# Refining a minibinder against a YezG family antitoxin

The target is an antitoxin YezG family protein from Propionibacteriales.

Target sequence: MDSESNERLVAVGKALVRAAPTAWTKLELHVTGAGGMTETALDIHHPDNTIDQSGALDSDGREAVHDLRESMFQPGKGTWFNATLTLDRTGKFNAEFDYDNAPFDGVADAELLVEDQQLFPRDPANLPNWHPSANS

Starting binder: VRLLSPKELIYISVDNADEKQLERAKKRIEQIIEEAKKDPKYKGYKITVRLRYSKKGEKGRFKITVEKAA

The predicted pose of the binder on its target:
Amino acid sequence: MDSESNERLVAVGKALVRAAPTAWTKLELHVTGAGGMTETALDIHHPDNTIDQSGALDSDGREAVHDLRESMFQPGKGTWFNATLTLDRTGKFNAEFDYDNAPFDGVADAELLVEDQQLFPRDPANLPNWHPSANS
Amino acid sequence: VRLLSPKELIYISVDNADEKQLERAKKRIEQIIEEAKKDPKYKGYKITVRLRYSKKGEKGRFKITVEKAA
């Protein structure tokens, strides 16, 4: 991960802390994106094992997520479609990036996926079979 | 008391809030609603969608809220 991507990842972590309630055990951010479109949902795990899904990053945090995806582009490899970013209360920050599964729960507009390929090109060998640009 | 309903908050952010991107966001919102209607987790739930387009920073933003009435 290069310096810009690391800076964006740190910004997301700080935004998670800003979004946190007083009592939590884990902050879990789900991200999915293609082209110029991203979708975020924040799960806040409480000490009683309930999950509050009404949390959200602020605007700066959502922008940092969008910029993170762009900054992780590598020519020929594209960027990730899905990510899970987790911060626990011990301060452990984990980021999992998914390059292989379809964004938006598999129902993304085909034109949006083609535009993602134009912005963040993957070599044909790196296009998943479900991608509309695969074998084209 | 009873927050008997799960409440889920999803934000969709788009670059270039032009007509095409806004239509894609609208279609994604419709998909989320349709999937929520099928999911047993949300059975018997009222699905409320709040659409907020913001021009600040020249990016469109949409807010989706799914709430259970019972």
């Amino acid at each position: 991960m290069d310096s810009e991507s690391n800076e964006r990842l740190v910004a997301v972590g700080k935004a998670l802390v800003r979004a946190a309630p007083t009592a939590w055990t884990k902050l879990e951010l789900h991200v999915t994106g293609a082209g110029g479109m991203t979708e975020t949902a924040l799960d806040i795990h409480h000490p009683d094992n309930t999950i509050d899904q009404s949390g959200a990053l602020d605007s700066d945090g959502r922008e940092a997520v969008h910029d993170l995806r762009e900054s992780m582009f590598q020519p020929g490899k594209g960027t990730w479609f899905n990510a899970t970013l987790t911060l626990d209360r011990t301060g452990k920050f984990n980021a999992e990036f998914d390059y292989d599964n379809a964004p938006f729960d598999g129902v993304a507009d085909a034109e949006l996926l083609v535009e993602d390929q134009q912005l963040f090109p993957r070599d044909p060998a790196n296009l998943p079979n479900w991608h509309p640009s695969a074998n084209s | 008391v009873r927050l008997l309903s799960p409440k889920e908050l999803i934000y969709i952010s788009v670059d270039n809030a032009d007509e095409k991107q806004l239509e894609r966001a609208k279609k994604r919102i419709e998909q989320i609603i349709e999937e929520a209607k099928k999911d047993p987790k949300y059975k018997g739930y009222k699905i409320t969608v709040r659409l907020r387009y913001s021009k600040k920073g020249e990016k469109g933003r949409f807010k989706i809220t799914v709430e259970k009435a019972a």

Every structure and outcome here is a computed prediction of interface quality, untested by experiment.

## 1. Y11K

The swap Y11K gives a far poorer predicted binder. In the starting design, Tyr11 on the binder's first strand forms a backbone hydrogen bond with target Thr40 and rests against target Ala56 and Arg62. The lysine candidate has no reliable docking arrangement. Losing the broad ring and placing a positive charge near an arginine are both plausible causes. The start remains the working design.

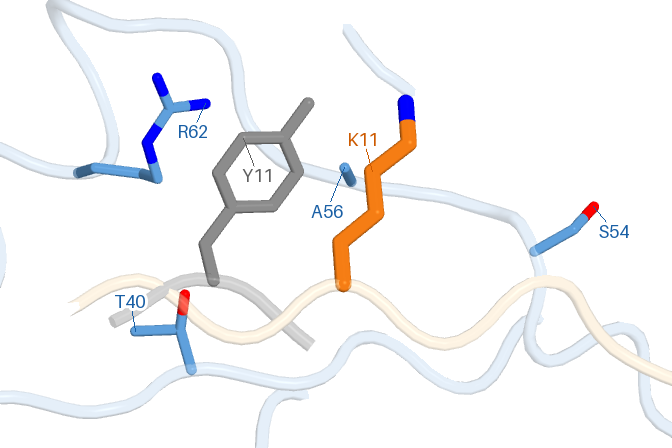
Y11K laid onto the earlier design's pose near target Thr40, Ser54, Ala56 and Arg62, with the old side chain gray, the new one orange and target residues blue. The close-ups each come from a single predicted structure, whose polar contacts are dashed; the discussion ignores those that don't recur across predictions.

## 2. S13V and D39S

Together, S13V and D39S are predicted to be harmful. Binder Ser13 continues the first strand, pairing its backbone with target Thr38, while binder Asp39 lies in a loop without lasting contact. Valine normally suits a strand, but it may be too greasy for this spot. With two swaps and an uncertain binding position, neither can be singled out, and both are dropped.

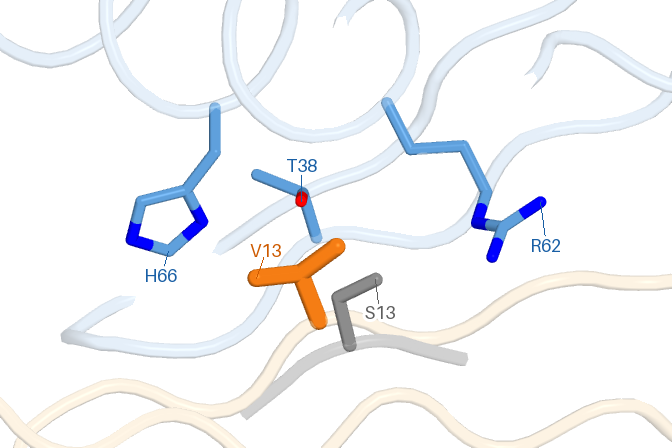
S13V with target Thr38, Arg62 and His66.

## 3. I12K

With I12K, predicted binding is about unchanged. Ile12, on the binder's first strand, lies against target Met37 and Glu39. Lysine gives up the methionine contact but stays against Glu39 and forms a salt bridge with it, so the gain may offset the loss. The binder also docks differently, which makes that reading tentative. The working design keeps isoleucine.

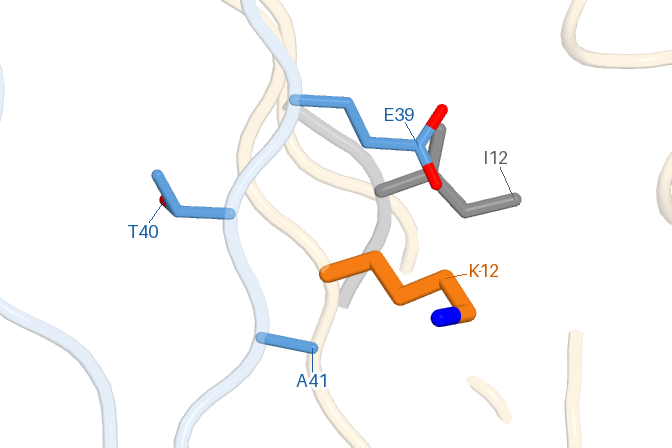
I12K with target Glu39, Thr40 and Ala41, the old binder laid onto the new pose.

## 4. D15G and Q31N

The predicted effect of combining D15G and Q31N is negative. Binder Asp15, in the loop after the first strand, hydrogen-bonds to the backbone of target Gly36 and to target His66, though it sits near the like-charged target Glu70. Gln31, on the binder's first helix, touches target Val107 and hydrogen-bonds to its backbone.

The candidate cannot be placed with confidence and is set aside. Glycine loosens a loop and asparagine has less reach than glutamine, so either could be responsible.

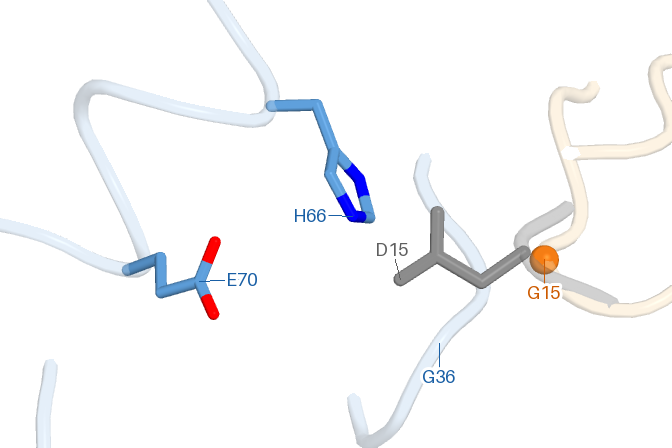
D15G with target Gly36, His66 and Glu70.

## 5. R28N

R28N is predicted to be very harmful. From the first helix, binder Arg28 lies against target Met37 and Phe104, forms salt bridges with target Glu39 and Asp105, and hydrogen-bonds to the Phe104 backbone. Short, neutral asparagine probably cannot do these jobs, and the model finds no dependable fit for the candidate. Arginine stays.

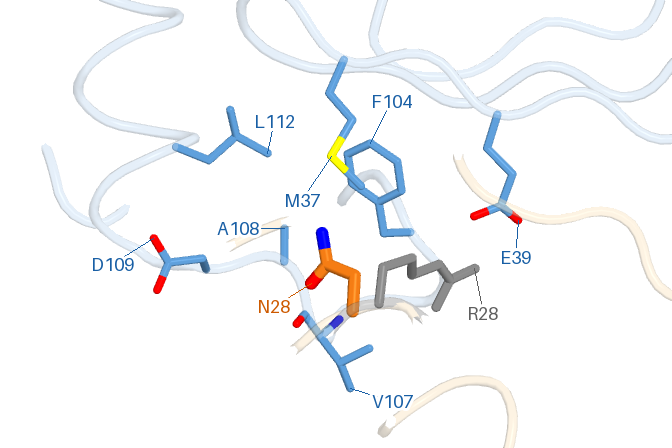
R28N laid onto the earlier design's pose, with target residues including Met37, Glu39 and Phe104.

## 6. K20P

The swap K20P is predicted to be harmless, though it brings no gain. Binder Lys20, early in the first helix, forms salt bridges with target Glu111 and Glu115. Proline makes no persistent contact, but neighboring binder Gln21 picks up a hydrogen bond to Glu115. That bond may compensate, and proline is often tolerated near the beginning of a helix. The working design retains lysine.

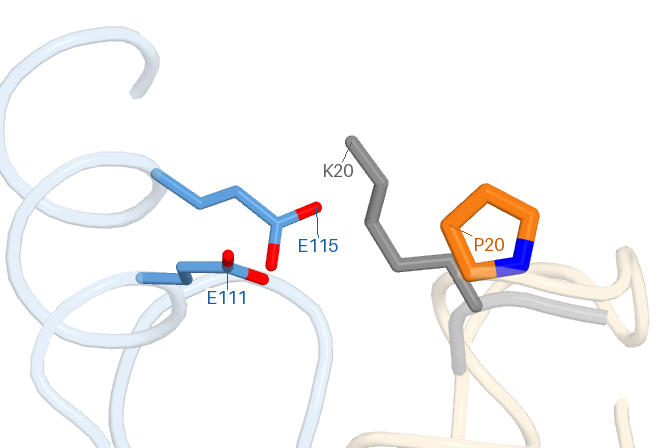
K20P with target Glu111 and Glu115.

## 7. R24K

R24K yields a poorer predicted binder. Arg24, also on the binder's first helix, leans on target Leu112 and forms salt bridges with target Asp109, Glu111 and Glu115. Lysine preserves the charge, yet the candidate's docking becomes uncertain and it is not kept. Arginine's flat guanidinium group donates hydrogen bonds over a wider span, which probably suits this acidic cluster better than a single amino group.

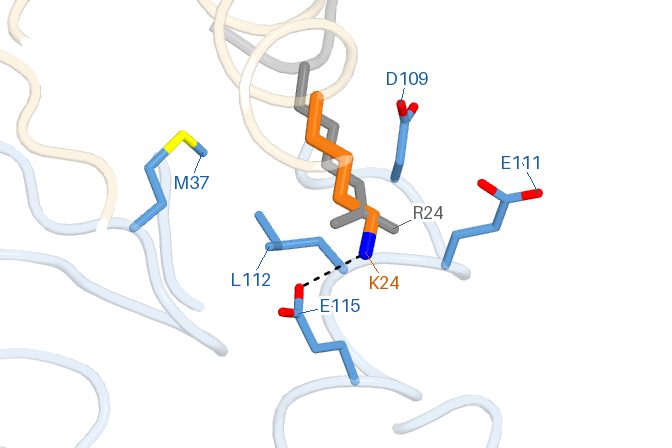
R24K with target Met37, Asp109, Glu111, Leu112 and Glu115.

## 8. L9V and R28H

Pairing L9V with R28H is predicted to be harmful. Binder Leu9, on the first strand, has a backbone bond to target Gln53 and touches target Ser54 and Ala56. Valine is shorter, while histidine at binder position 28 lacks the length and steady charge that arginine offers target Glu39 and Asp105. No trustworthy complex emerges, and both swaps are discarded. The earlier R28N result makes histidine the likelier cause, without clearing valine.

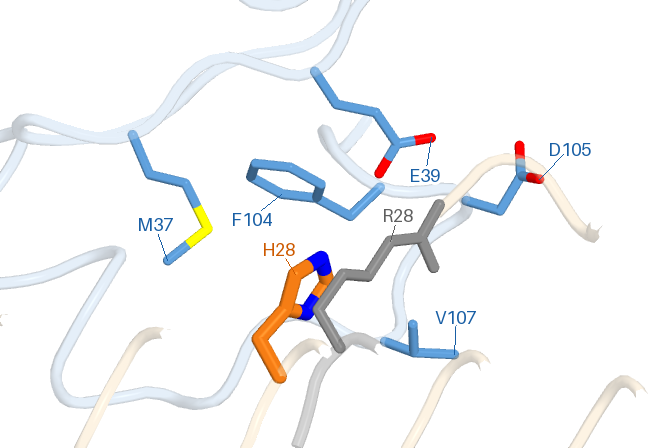
R28H with target Met37, Glu39, Phe104, Asp105 and Val107.

## 9. Q21F and Q31M

The candidate carrying Q21F and Q31M is a much poorer predicted binder. Both positions are on the binder's first helix, where Gln21 only grazes target Gly36, Met37 and Leu112. A phenylalanine ring might crowd that space, and methionine cannot reproduce the hydrogen bond from binder Gln31 to the target Val107 backbone. Without a credible docked structure these remain guesses, and neither swap is retained.

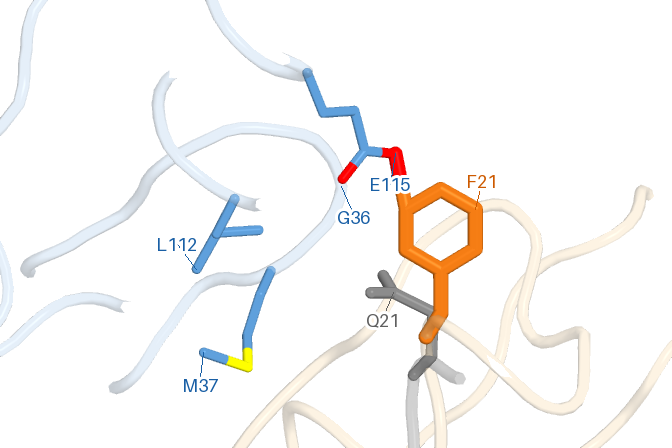
Q21F with target Gly36, Met37, Leu112 and Glu115.

## 10. Y11P and Q21R

For Y11P with Q21R, the predicted effect is strongly negative. Proline at binder position 11 removes the ring that meets target Ala56 and Arg62. It also lacks a backbone amide hydrogen, so it may disrupt strand pairing at target Thr40. Arginine adds length and charge at the lightly engaged binder position 21. Proline is the more obvious suspect, but the binding position is unresolved and the swaps are not separated. Both are dropped.

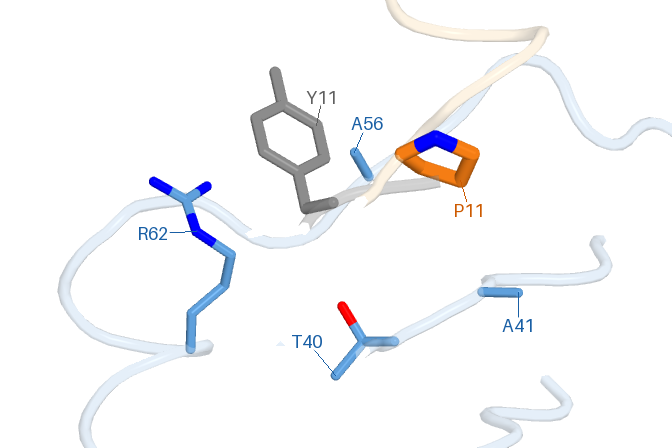
Y11P with target Thr40, Ala41, Ala56 and Arg62.

## 11. R28K

On its own, R28K makes a poorer predicted binder, although the setback is smaller than with asparagine. The model again fails to settle on a complex. Lysine's length and charge may preserve some attraction to target Glu39 and Asp105, but it probably cannot serve both acids and the target Phe104 backbone at once. The working design keeps Arg28.

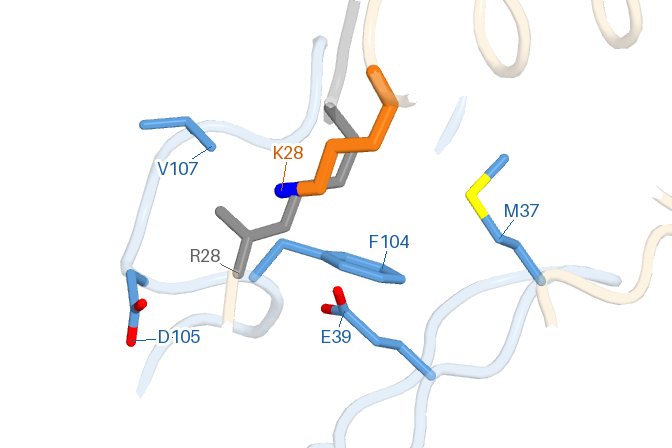
R28K with target Met37, Glu39, Phe104, Asp105 and Val107.

## 12. K20Y

K20Y is predicted to be harmful and is not adopted. Tyrosine cannot form the salt bridges that binder Lys20 makes with target Glu111 and Glu115, but proline also lost them at no apparent cost. The bulky ring may instead fit badly beside these acids. The candidate's docking is too uncertain to confirm this.

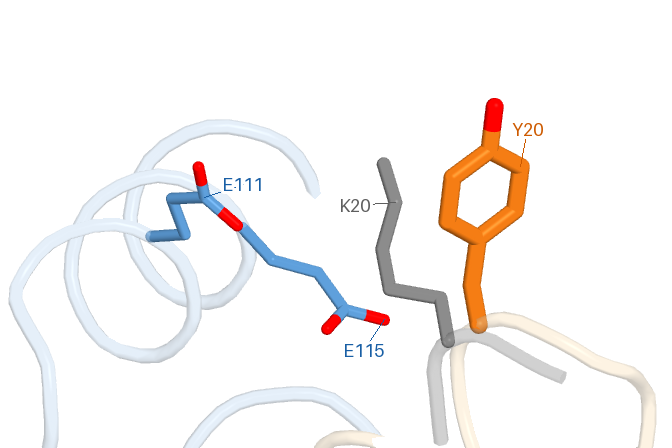
K20Y with target Glu111 and Glu115.

## 13. I32V

Trimming the binder's first helix with I32V has a negative predicted effect. Binder Ile32 merely brushes target Glu39, yet the valine candidate has no well-defined placement. The contacts do not explain this, although the missing carbon might weaken packing within the binder itself. Isoleucine is kept.

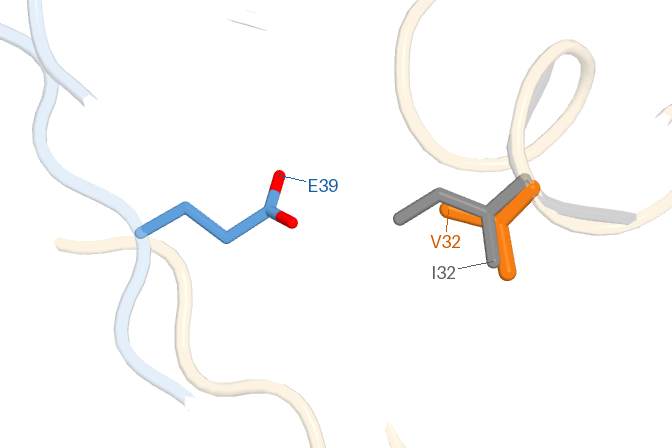
I32V with target Glu39.

## 14. L9D

L9D comes out neutral for predicted binding. Like leucine, binder Asp9 makes the backbone bond to target Gln53 and touches target Ser54, but it loses target Ala56. Meanwhile, binder Ser5 gains contact with Gln53 and a hydrogen bond to its backbone. This suggests that position 9 contributes mainly through its backbone. The working design is unchanged.

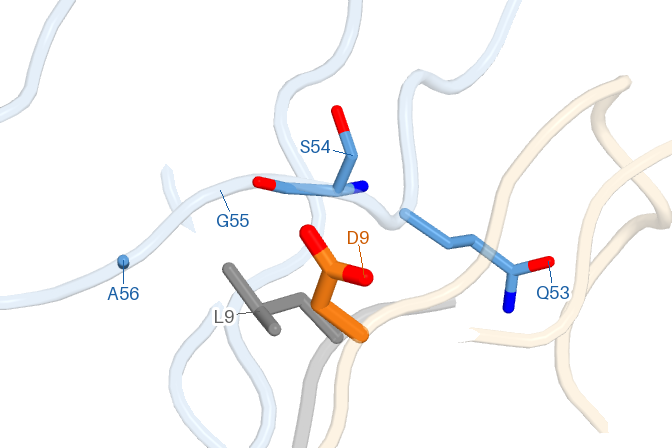
L9D with target Gln53, Ser54, Gly55 and Ala56.

## 15. I12L and R28A

I12L and R28A together are predicted to be severely harmful. Leucine reshapes the binder side chain lying against target Met37 and Glu39, while alanine removes nearly all of binder Arg28, which engages those same residues and target Phe104 and Asp105. The candidate has no convincing bound arrangement and is discarded. Losing arginine could suffice, judging from R28N, but leucine's share is unknown.

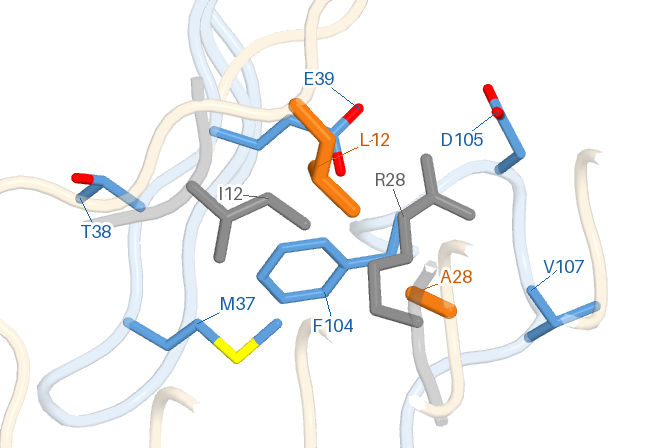
R28A and I12L laid onto the earlier design's pose, with target residues including Met37, Glu39, Phe104 and Asp105.

## 16. S13D

S13D produces a far better predicted binder. Binder Ser13 offers just its backbone bond to target Thr38. Aspartate preserves that bond, and also nestles against target Arg62 and forms a salt bridge with it. Elsewhere, binder Arg24 gains close contact with target Asp109.

The likely lesson is to give a nearby charge a partner while leaving the strand pairing intact, something the earlier valine could not do. This candidate becomes the working design.

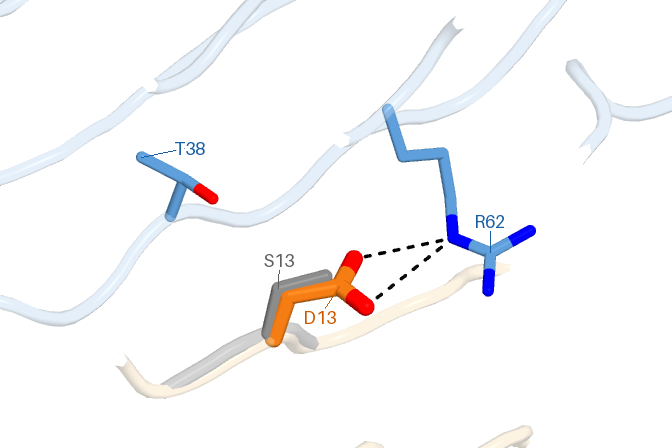
S13D with target Thr38 and Arg62.

## 17. R24N

Added to the new working design, R24N is predicted to be harmful. Binder Arg24 lies against target Asp109 and Leu112 and bridges to target Asp109, Glu111 and Glu115. Asparagine manages only a hydrogen bond to Glu115, and binder Gln21 adds another. These neutral bonds seem a poor substitute for the charged network. Since lysine also fell short, both shape and charge probably matter, and arginine stays.

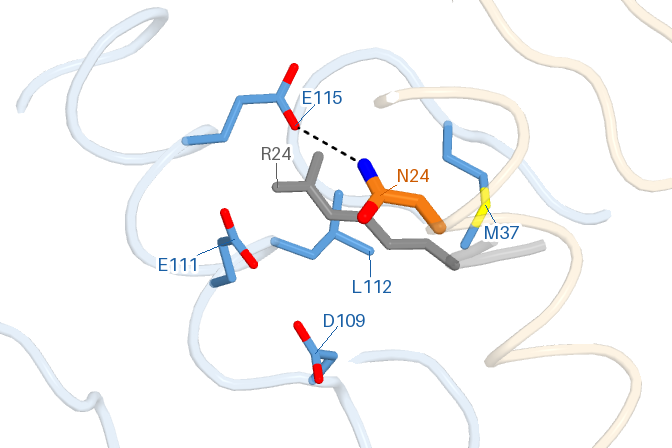
R24N with target Met37, Asp109, Glu111, Leu112 and Glu115.

## 18. Y11F and K63T

The combination of Y11F and K63T is predicted to be helpful. Binder Phe11 retains tyrosine's backbone bond to target Thr40 and its contacts with target Ala56 and Arg62, so the hydroxyl appears dispensable. On the binder's third strand, Lys63 has no consistent partner, whereas Thr63 hydrogen-bonds to target Arg62.

Binder Lys56 also gains a salt bridge to target Glu63, and binder Ser5 and Gln21 engage target Gln53 and Glu115, respectively. Binder Leu9, Asp15 and Lys20 lose some packing. Threonine's new bond is an appealing explanation, but neither swap is tested alone. Both enter the working design.

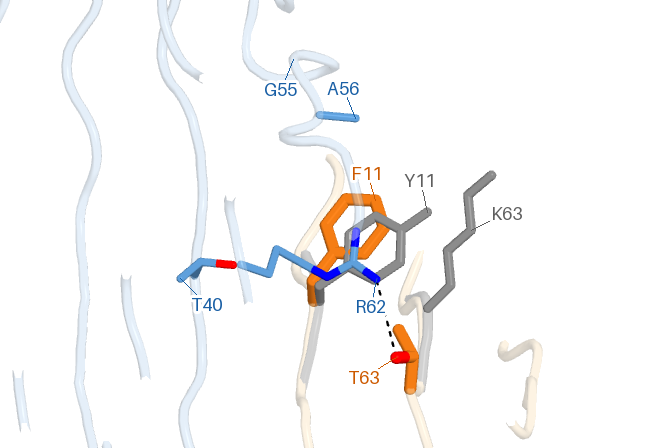
Y11F and K63T with target Thr40, Gly55, Ala56 and Arg62.

## 19. R61T

With R61T, the candidate is a better predicted binder. Arg61, on the binder's third strand, only skims target Arg62, Glu63 and His66, and it has lain near the like-charged Arg62 since the starting design. Threonine makes only faint contact with Arg62, so the benefit plausibly comes from removing repulsion.

Binder Asp15 regains packing against target Gly36, and binder Lys20 settles against target Glu111 with a salt bridge. A few contacts fade, including a salt bridge from binder Lys27 to target Asp109. The swap is carried forward.

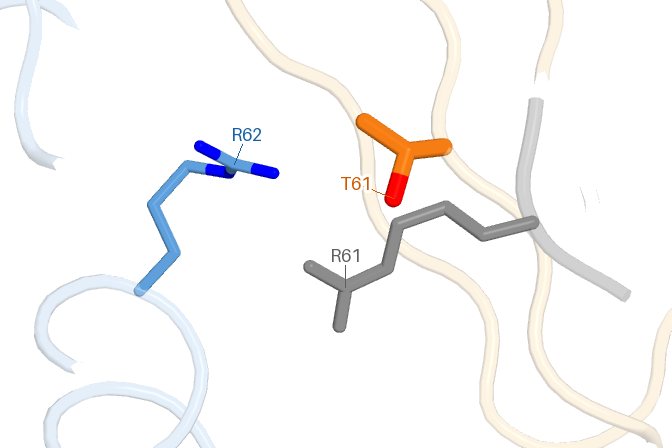
R61T with target Arg62, the old binder laid onto the new pose.

## What this target wants from a binder

The best design combines Y11F, S13D, R61T and K63T. It is a far better predicted binder than the start, and its interface is modelled with confidence.

Final binder: VRLLSPKELIFIDVDNADEKQLERAKKRIEQIIEEAKKDPKYKGYKITVRLRYSKKGEKGTFTITVEKAA

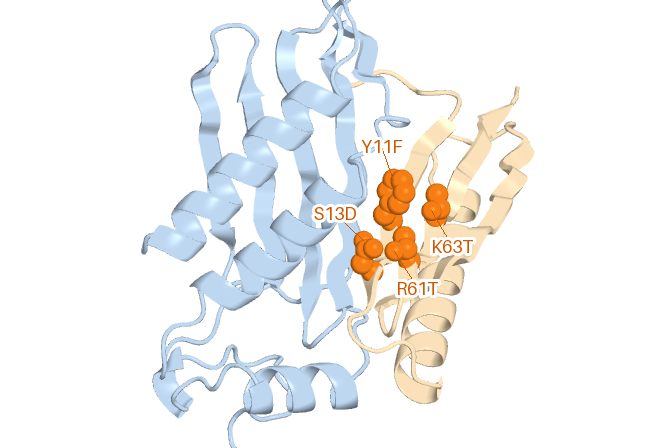
The whole final complex, with the target pale blue, the binder pale orange and side chains that differ from the start as orange spheres.

The predictions favor a binder whose first strand and following loop make backbone bonds through positions 7, 9, 11, 13 and 15 to target Ser54, Gln53, Thr40, Thr38 and Gly36, respectively. Position 11 suits an aromatic ring against target Ala56 and Arg62, and candidates with lysine or proline there fare badly. Positions 9 and 12 are more forgiving, each tolerating a charged replacement.

Around target Arg62, the predictions favor acidic or neutral partners. Aspartate at binder position 13 gives the largest single gain, and small polar threonines are preferred to positive side chains at 61 and 63, although the evidence for 63 comes from a paired swap.

On the first helix, they favor arginine at binder position 24 for target Asp109, Glu111 and Glu115, and at 28 for target Glu39, Asp105 and the surface of Met37 and Phe104. Even lysine falls short at both. Binder Ile32 is worth keeping, as are Asp15 and Gln31 on weaker evidence. The changes to avoid are a bulky ring at position 20, extra positive charge beside target Arg62 and any shortening of the two helix arginines.